The starting design is a 125-residue nanobody (VHH) that sits against the strands of a bacterial acylphosphatase and reaches onto a neighbouring helical region. All structures and outcomes here are computed rather than measured, so every effect on binding is a prediction.

Target sequence: MNARAVREYALIEGEVQGVGFRWFVRSCALRFSLTGWVRNRCDGAVELEAQGEPAALEAFFELVREGPRFAEVRSLTRRRVGIESGYHFEIVF

Starting nanobody: QVQLVESGGGLVQAGGSLRLSCAASGSTIDDFVMGWYRQAPGKQRELVAAIFFSGGTKYADSVKGRFTISRGNAKNTVYLQMNSLSVEDTAVYYCAASDFYTLVGGGLESPWDYWGQGTQVTVSS

This is the structural model for those sequences.
Amino acid sequence: MNARAVREYALIEGEVQGVGFRWFVRSCALRFSLTGWVRNRCDGAVELEAQGEPAALEAFFELVREGPRFAEVRSLTRRRVGIESGYHFEIVF
Amino acid sequence: QVQLVESGGGLVQAGGSLRLSCAASGSTIDDFVMGWYRQAPGKQRELVAAIFFSGGTKYADSVKGRFTISRGNAKNTVYLQMNSLSVEDTAVYYCAASDFYTLVGGGLESPWDYWGQGTQVTVSS
Repeated sequence: MNARAVREYALIEGEVQGVGFRWFVRSCALRFSLTGWVRNRCDGAVELEAQGEPAALEAFFELVREGPRFAEVRSLTRRRVGIESGYHFEIVF
Repeated sequence: QVQLVESGGGLVQAGGSLRLSCAASGSTIDDFVMGWYRQAPGKQRELVAAIFFSGGTKYADSVKGRFTISRGNAKNTVYLQMNSLSVEDTAVYYCAASDFYTLVGGGLESPWDYWGQGTQVTVSS
């Protein structure tokens, strides 16, 4: 049975900048073979898009919700978005 | 735009079971978070159950173990199986949908842009 990839946008708010959050996200994304991107927003939030198998995305978001040491994730917003081609997970500055 | 129509409500004796359906039209529910809310007379509307994009679920403490939310995506329909009903479950039940959600602490928030008109569930003793 073939699984289809899905893609989500997420917004992470809290004490999430300046604590290695983007590098943590990329590390998790690579672990679960996800493609997409992550970046800091000027308002202090972190935003990302991640694409891959639905179960992998759920595992990924469980780790993101916990965050790295010294981060505090106060809210996590998720929205489905359209599939995009790509093979990498990049930190965008 | 999405339209939601609930069905399956009615009168049931305490201890009984009922299954609610929420049929969607206008768009597929694959990409929506779906929820069931209820409102008893004189009370505020409360979340009963939600089902996320991935199939994960969340339940109000008062219904855990008794109610089950599920999707029939081929039928574009969301279900609420309600078992071991008691008079405290008497309410109008509403189906709701949104294309995004936010987890805040232990809570679920969503704009819930789409609502059905509700179906009455009455539990008699």

Residues are numbered sequentially along each chain, not by an antibody scheme. The binder's CDR3 runs along a target strand, where its Tyr101 and Leu103 form backbone hydrogen bonds with target Arg78 and Leu76. Binder Phe100 and Thr102 meet target Thr77. From CDR2, Phe53 lies across the target's Arg78, Arg79 and Arg80, and Ser54 reaches target Glu58. Binder Asp31 and Asp99 add salt bridges. This design is the current lead at the outset.

The first mutant is T102I. In the lead, binder Thr102 rests against target Thr77 and hydrogen-bonds to it. In silico, the mutant's affinity declines sharply relative to the current lead. Isoleucine still touches Thr77, but the hydrogen bond is gone. Both side chains are beta-branched, which suggests that the missing hydroxyl is the main cost, although the extra bulk may contribute.

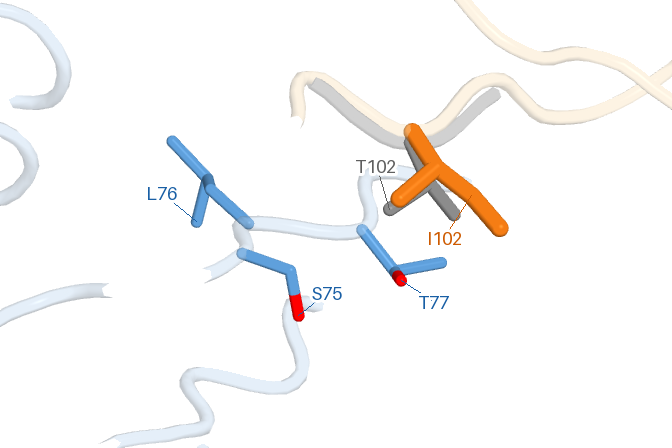
T102I beside target Ser75, Leu76 and Thr77, with the old side chain in gray, the new one in orange and target residues in blue. Only one of the repeated predictions is pictured each time, with dashes for its possible hydrogen bonds; the text goes by what most predictions agree on, which may be fewer bonds.

D99E lengthens the CDR3 acid that forms a salt bridge with target Arg79. If this edit is made, binding is likely to be comparable. The glutamate only grazes target Arg79 and Arg80. The bridge disappears without an evident penalty, so it probably contributes little, as is common for ion pairs open to water. The lead keeps Asp99.

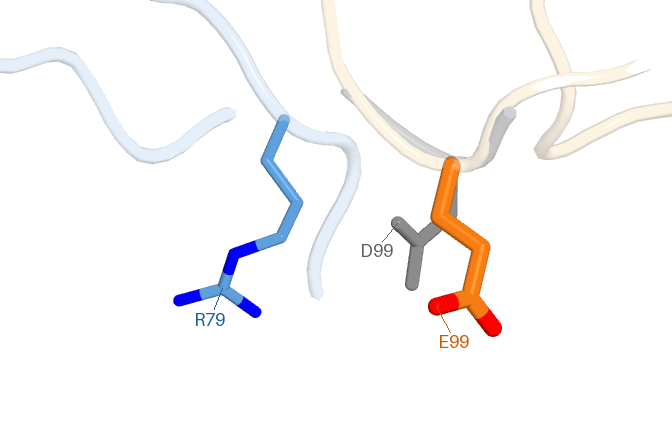
D99E shown with target Arg79.

L103S changes the binder leucine that lies against target Arg65 and pairs its backbone with target Leu76. In this mutant, the predicted interaction is weakened. Serine preserves the backbone hydrogen bond but loses the Arg65 contact. An arginine's hydrocarbon stem offers a useful surface to a nonpolar side chain, and serine is probably too short and polar to use it.

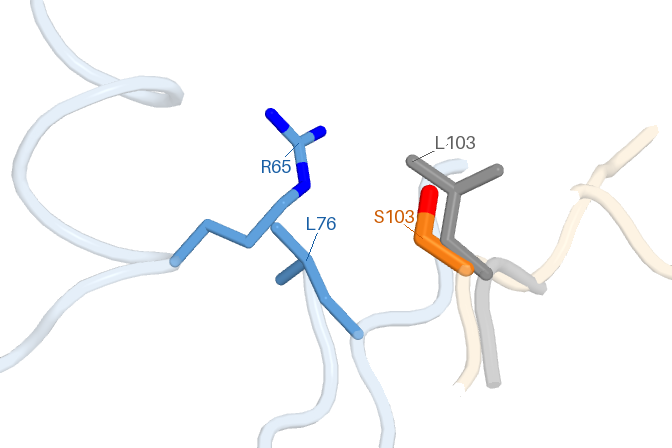
L103S shown with target Arg65 and Leu76.

L103F puts an aromatic ring in place of the same leucine, next to target Arg65 and Leu76. Computed affinity falls below that of the current lead. Phenylalanine retains both local contacts, but binder Phe53 loses touch with target Arg78. The larger, flatter side chain may nudge the rest of the interface, so leucine's fit seems to matter as well as its reach. Leu103 stays.

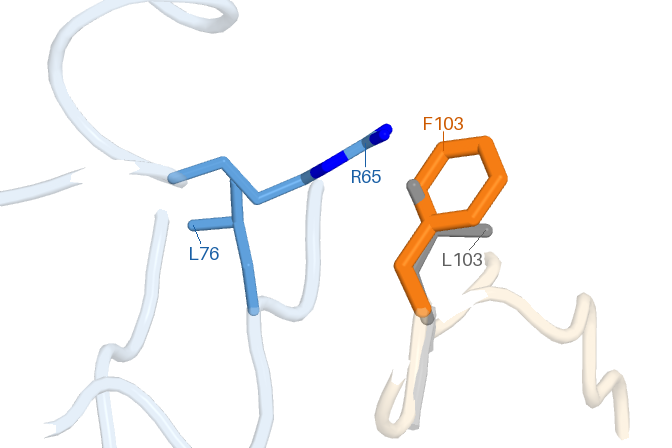
L103F shown with target Arg65 and Leu76.

T102Y replaces the binder threonine that touches and hydrogen-bonds to target Thr77. With this edit, binding is likely to be much poorer. The mutant cannot be placed reliably on the target, so there are no new contacts to interpret. Tyrosine has a hydroxyl too, but carries it at the far end of a ring, presumably out of position to stand in for threonine's.

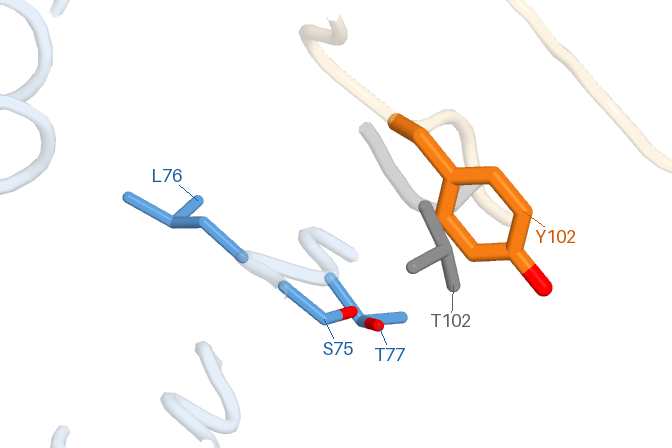
T102Y shown with target Ser75, Leu76 and Thr77.

D31N neutralizes the CDR1 aspartate that forms a salt bridge with target Arg80. In the D31N mutant, the modelled interaction is preserved. Asparagine, of nearly the same shape, remains against Arg80 without the ion pair. The negative charge appears dispensable here, but the edit brings no clear gain and is not carried forward.

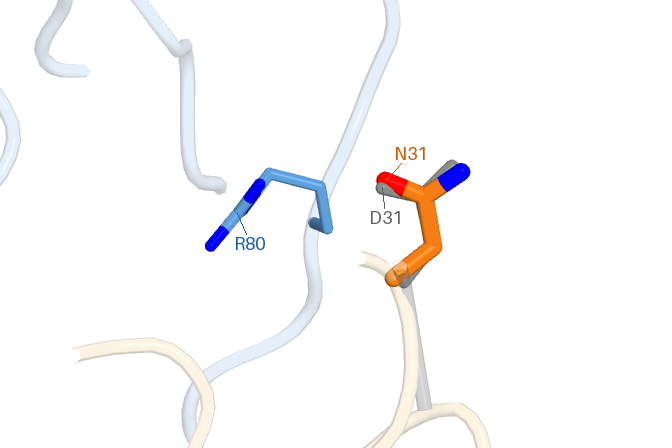
D31N shown with target Arg80.

T102A trims binder Thr102, the hydrogen-bond partner of target Thr77, to a methyl group. In silico, affinity drops far below the current lead's. No trustworthy bound arrangement emerges, leaving the structural cause uncertain. Since shrinking the residue hurts just as enlarging it does, crowding alone is an unlikely explanation. All the replacements so far lack a hydroxyl close to the backbone.

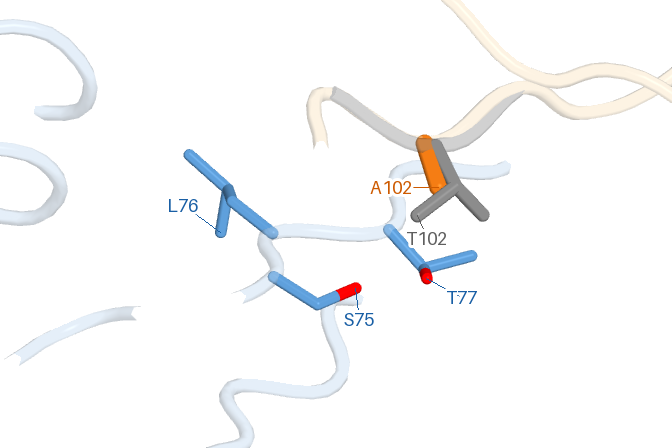
T102A shown with target Ser75, Leu76 and Thr77.

V104K introduces a long, positive side chain where the CDR3 valine only brushes target Arg74 and Ser75. If V104K is made, binding is likely to stay about the same. Lysine makes fuller contact with Ser75. Its flexibility may let the charge point toward solvent, away from the target's arginines. The lead keeps Val104.

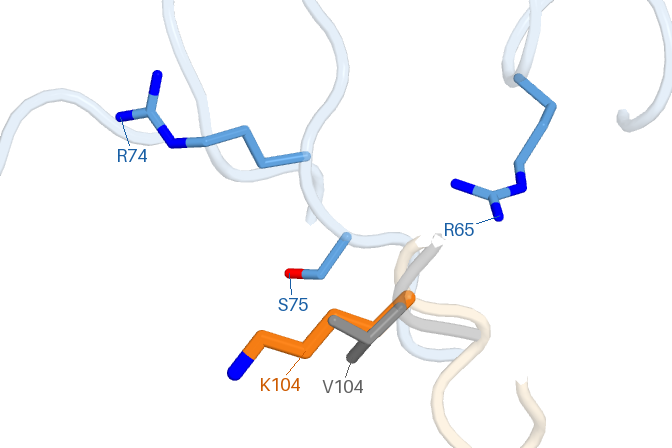
V104K shown with target Arg65, Arg74 and Ser75.

T102W puts the largest side chain where binder Thr102 meets target Thr77. In this mutant, the predicted interaction is greatly weakened. Its position on the target is uncertain, so contacts cannot explain the result. A bulky indole plausibly offers neither threonine's close fit nor its short-range hydrogen bond, and Thr102 remains.

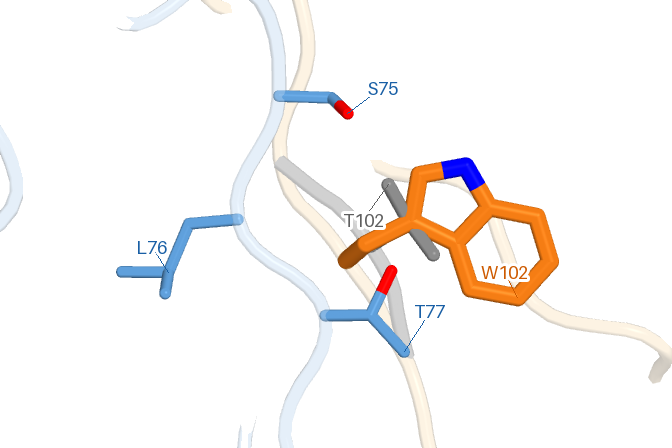
T102W, with the mutant laid onto the earlier design's pose, beside target Ser75, Leu76 and Thr77.

S54K alters the CDR2 serine that touches and hydrogen-bonds to Glu58 on a target helix. Computed affinity declines relative to the current lead. Lysine lies against target Pro54 and Glu58 but forms neither a hydrogen bond nor a salt bridge, while binder Phe53 gains contact with target Glu8. The site may be too tight for a long chain to bring its charge to the acid. The edit is dropped.

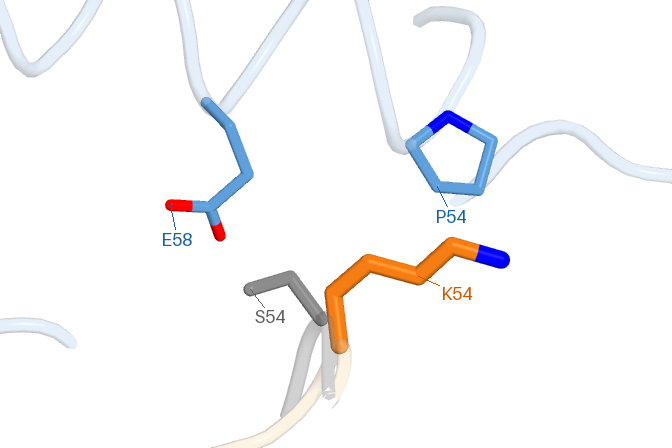
S54K shown with target Pro54 and Glu58.

D30Y swaps a CDR1 aspartate, only just within reach of target Arg80, for an aromatic residue. With this edit, binding is expected to be comparable. Position 30 now makes a hydrogen bond to Arg80 through its backbone, and binder Phe53 picks up target Glu8. Neither contact uses the new ring, which suggests that this side chain is peripheral. Asp30 is retained.

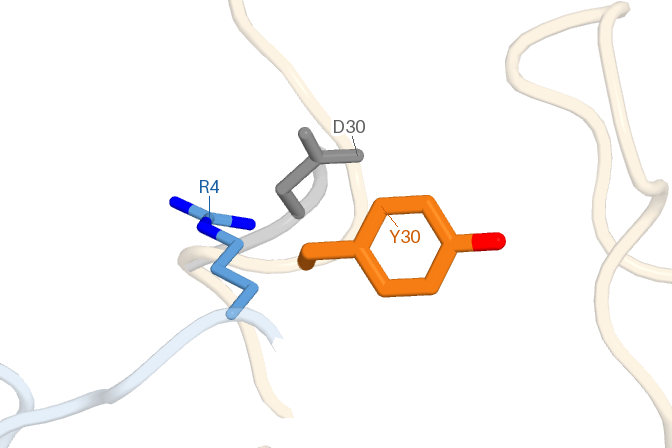
D30Y shown with target Arg4.

F53Y adds a hydroxyl to the CDR2 ring that lies across target Arg78, Arg79 and Arg80. In the F53Y mutant, the modelled interaction is weakened. Tyrosine hydrogen-bonds to the backbone of Arg78 and stays against Arg79 and Arg80, but its packing with Arg78 goes, as does the salt bridge from binder Asp99 to Arg79. Accommodating the hydroxyl probably costs more in fit and lost hydration than the new bond returns. Phe53 stays.

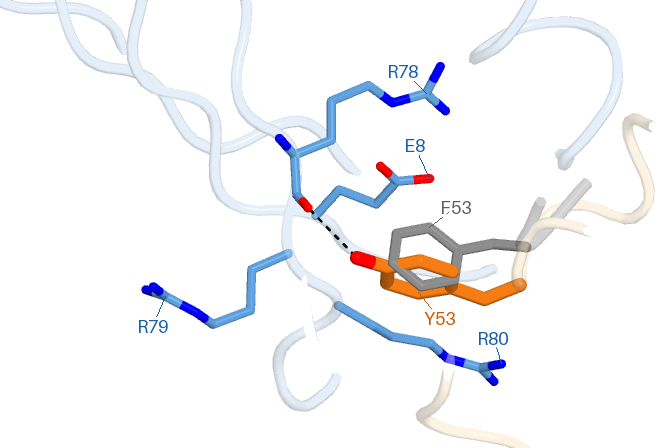
F53Y shown with target Glu8, Arg78, Arg79 and Arg80.

F100D exchanges the CDR3 ring resting on target Thr77 and Arg79 for a short acid. If this edit is made, binding is likely to be far poorer. The modelled complex is too uncertain to yield contacts. An acid might seem a natural partner for arginine, but the likely lesson is that charge cannot replace the ring's broad nonpolar surface. The lead keeps Phe100.

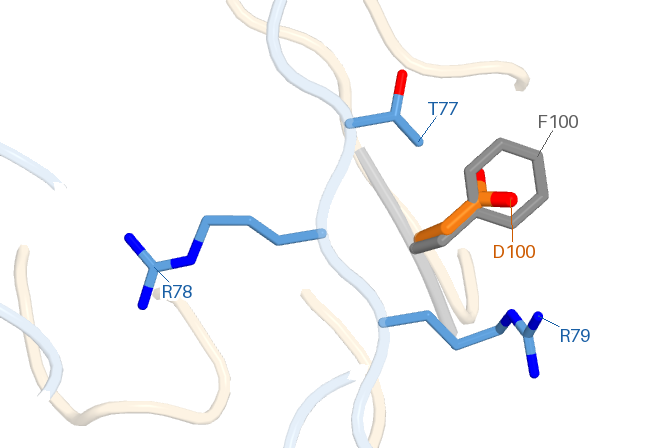
F100D shown with target Thr77, Arg78 and Arg79.

Y101E changes a binder tyrosine that engages target Arg78 through backbone pairing, a side-chain hydrogen bond and packing. In silico, affinity is lower than the current lead's. Glutamate keeps the backbone bond and forms a salt bridge with Arg78, but the packing is lost, along with the bridge between binder Asp31 and target Arg80. The new ion pair apparently does not cover these losses, and the edit is set aside.

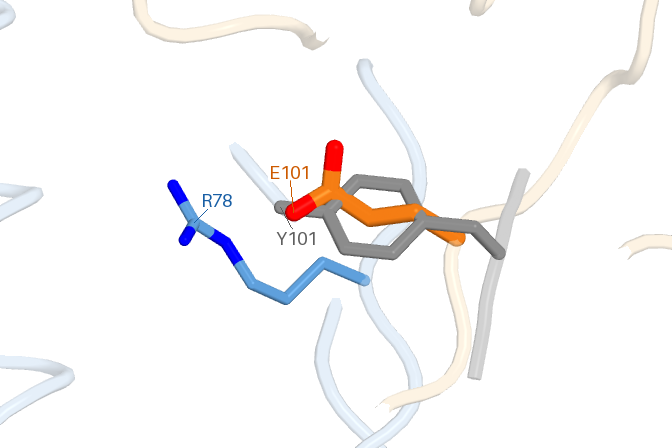
Y101E shown with target Arg78.

Y101F removes only the hydroxyl from that tyrosine, which lies against target Arg78 and hydrogen-bonds to it. With this edit, binding is likely to be much better. Phenylalanine keeps the backbone bond and the packing while giving up the side-chain hydrogen bond. Elsewhere, binder Phe53 gains target Glu8 and binder Val104 settles against target Ser75, while binder Phe100 leaves target Thr77. The ring seems to be the useful part of this residue, and without a hydroxyl to satisfy, the loop may seat more comfortably. This mutant becomes the current lead.

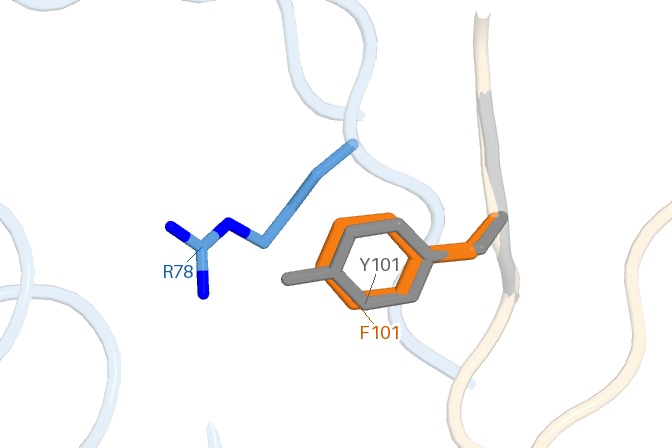
Y101F shown with target Arg78.

V104Y, made on the lead carrying Y101F, enlarges the binder valine that now rests against target Ser75. In this mutant, the predicted interaction is severely weakened. The nanobody shifts on the target, and the tyrosine ends up only skimming target Leu63. Flexible lysine is tolerated here in the starting design, so the trouble may be a rigid, wide ring that does not fit the original arrangement. Val104 stays.

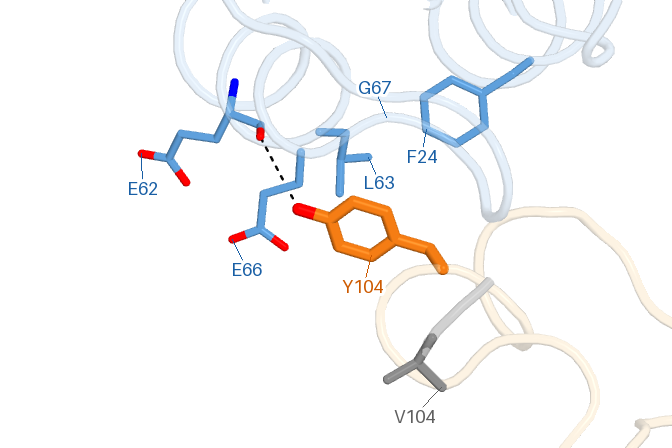
V104Y, with the old binder laid onto the new pose, beside target Phe24, Glu62, Leu63, Glu66 and Gly67.

S54A removes the hydroxyl from binder Ser54, which in the current lead touches target Pro54 and Glu58 without its earlier hydrogen bond. In silico, affinity improves over the lead. Alanine keeps both contacts and adds target Leu57, although binder Asp99 loses its salt bridge with target Arg79. A small nonpolar group probably suits the proline and leucine surface better than either a hydroxyl or a long, charged lysine. The edit joins Y101F in the current lead.

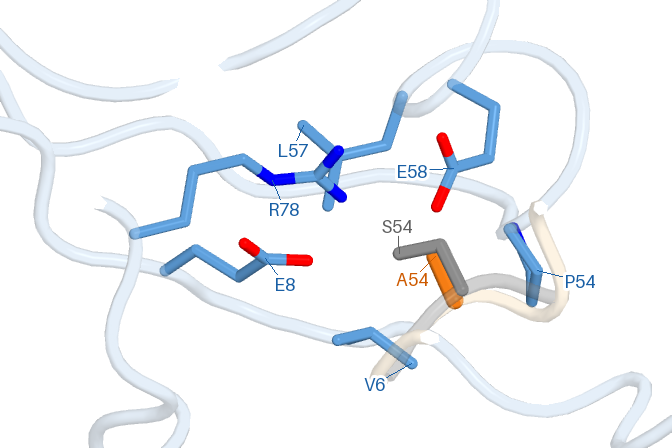
S54A shown with target Val6, Glu8, Pro54, Leu57, Glu58 and Arg78.

F101E puts an acid in place of binder Phe101, which lies against target Arg78 and pairs with its backbone. If F101E is made, binding is likely to be much poorer. The backbone bond survives and a salt bridge replaces the ring packing. Binder Asp99 and Phe100 gain contact with target Arg79 and Thr77, respectively, but binder Phe53 loses target Glu8, and binder Ala54 loses target Pro54 and Leu57. As with Y101E, charge seems a poor substitute for the ring, which may also help keep CDR2 seated. The edit is not kept.

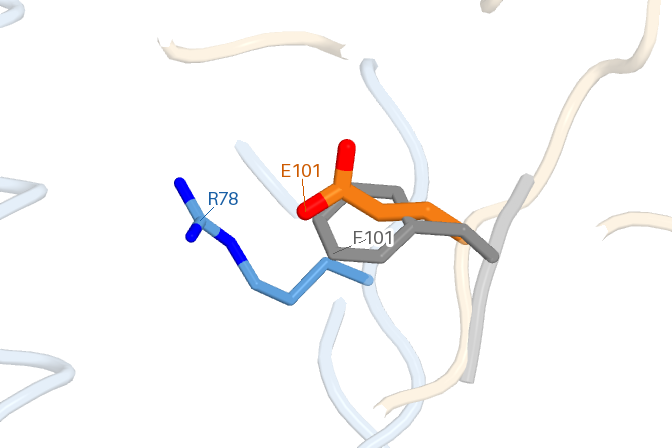
F101E shown with target Arg78.

The best design overall carries Y101F and S54A, and it is predicted to bind far better than the starting nanobody. Its interface is modelled with confidence and includes hydrogen bonds from the backbones of binder Asp30 and Gly56 to target Arg80 and Glu58, respectively.

Final nanobody: QVQLVESGGGLVQAGGSLRLSCAASGSTIDDFVMGWYRQAPGKQRELVAAIFFAGGTKYADSVKGRFTISRGNAKNTVYLQMNSLSVEDTAVYYCAASDFFTLVGGGLESPWDYWGQGTQVTVSS

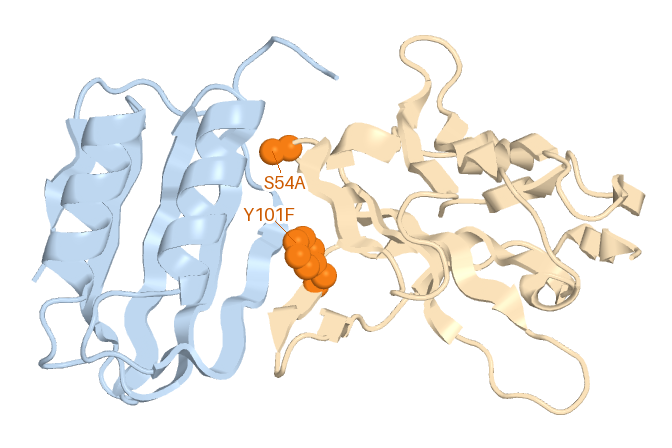
The whole final complex, with the target in pale blue, the binder in pale orange and the side chains that differ from the start as orange spheres.

The predictions favor a binder that pairs its CDR3 backbone with target Leu76 and Arg78 and covers the surrounding arginines with well-fitted nonpolar side chains. On the binder, that means phenylalanine at 53, 100 and 101, and leucine at 103 against target Arg65. The polar side chain to preserve is binder Thr102, whose hydroxyl meets target Thr77 and for which every replacement tried is predicted to be very costly. At binder position 54, facing the helix, small and nonpolar alanine is preferred.

The predictions argue against trading the binder's rings at 100 or 101 for acids, however positive this face of the target looks. They also disfavor ring hydroxyls at 53 and 101, lysine at 54, serine or phenylalanine at 103, and tyrosine at 104. The edits tried at binder positions 30, 31 and 99 make little difference, which suggests that this site rewards close packing and a well-placed threonine more than salt bridges.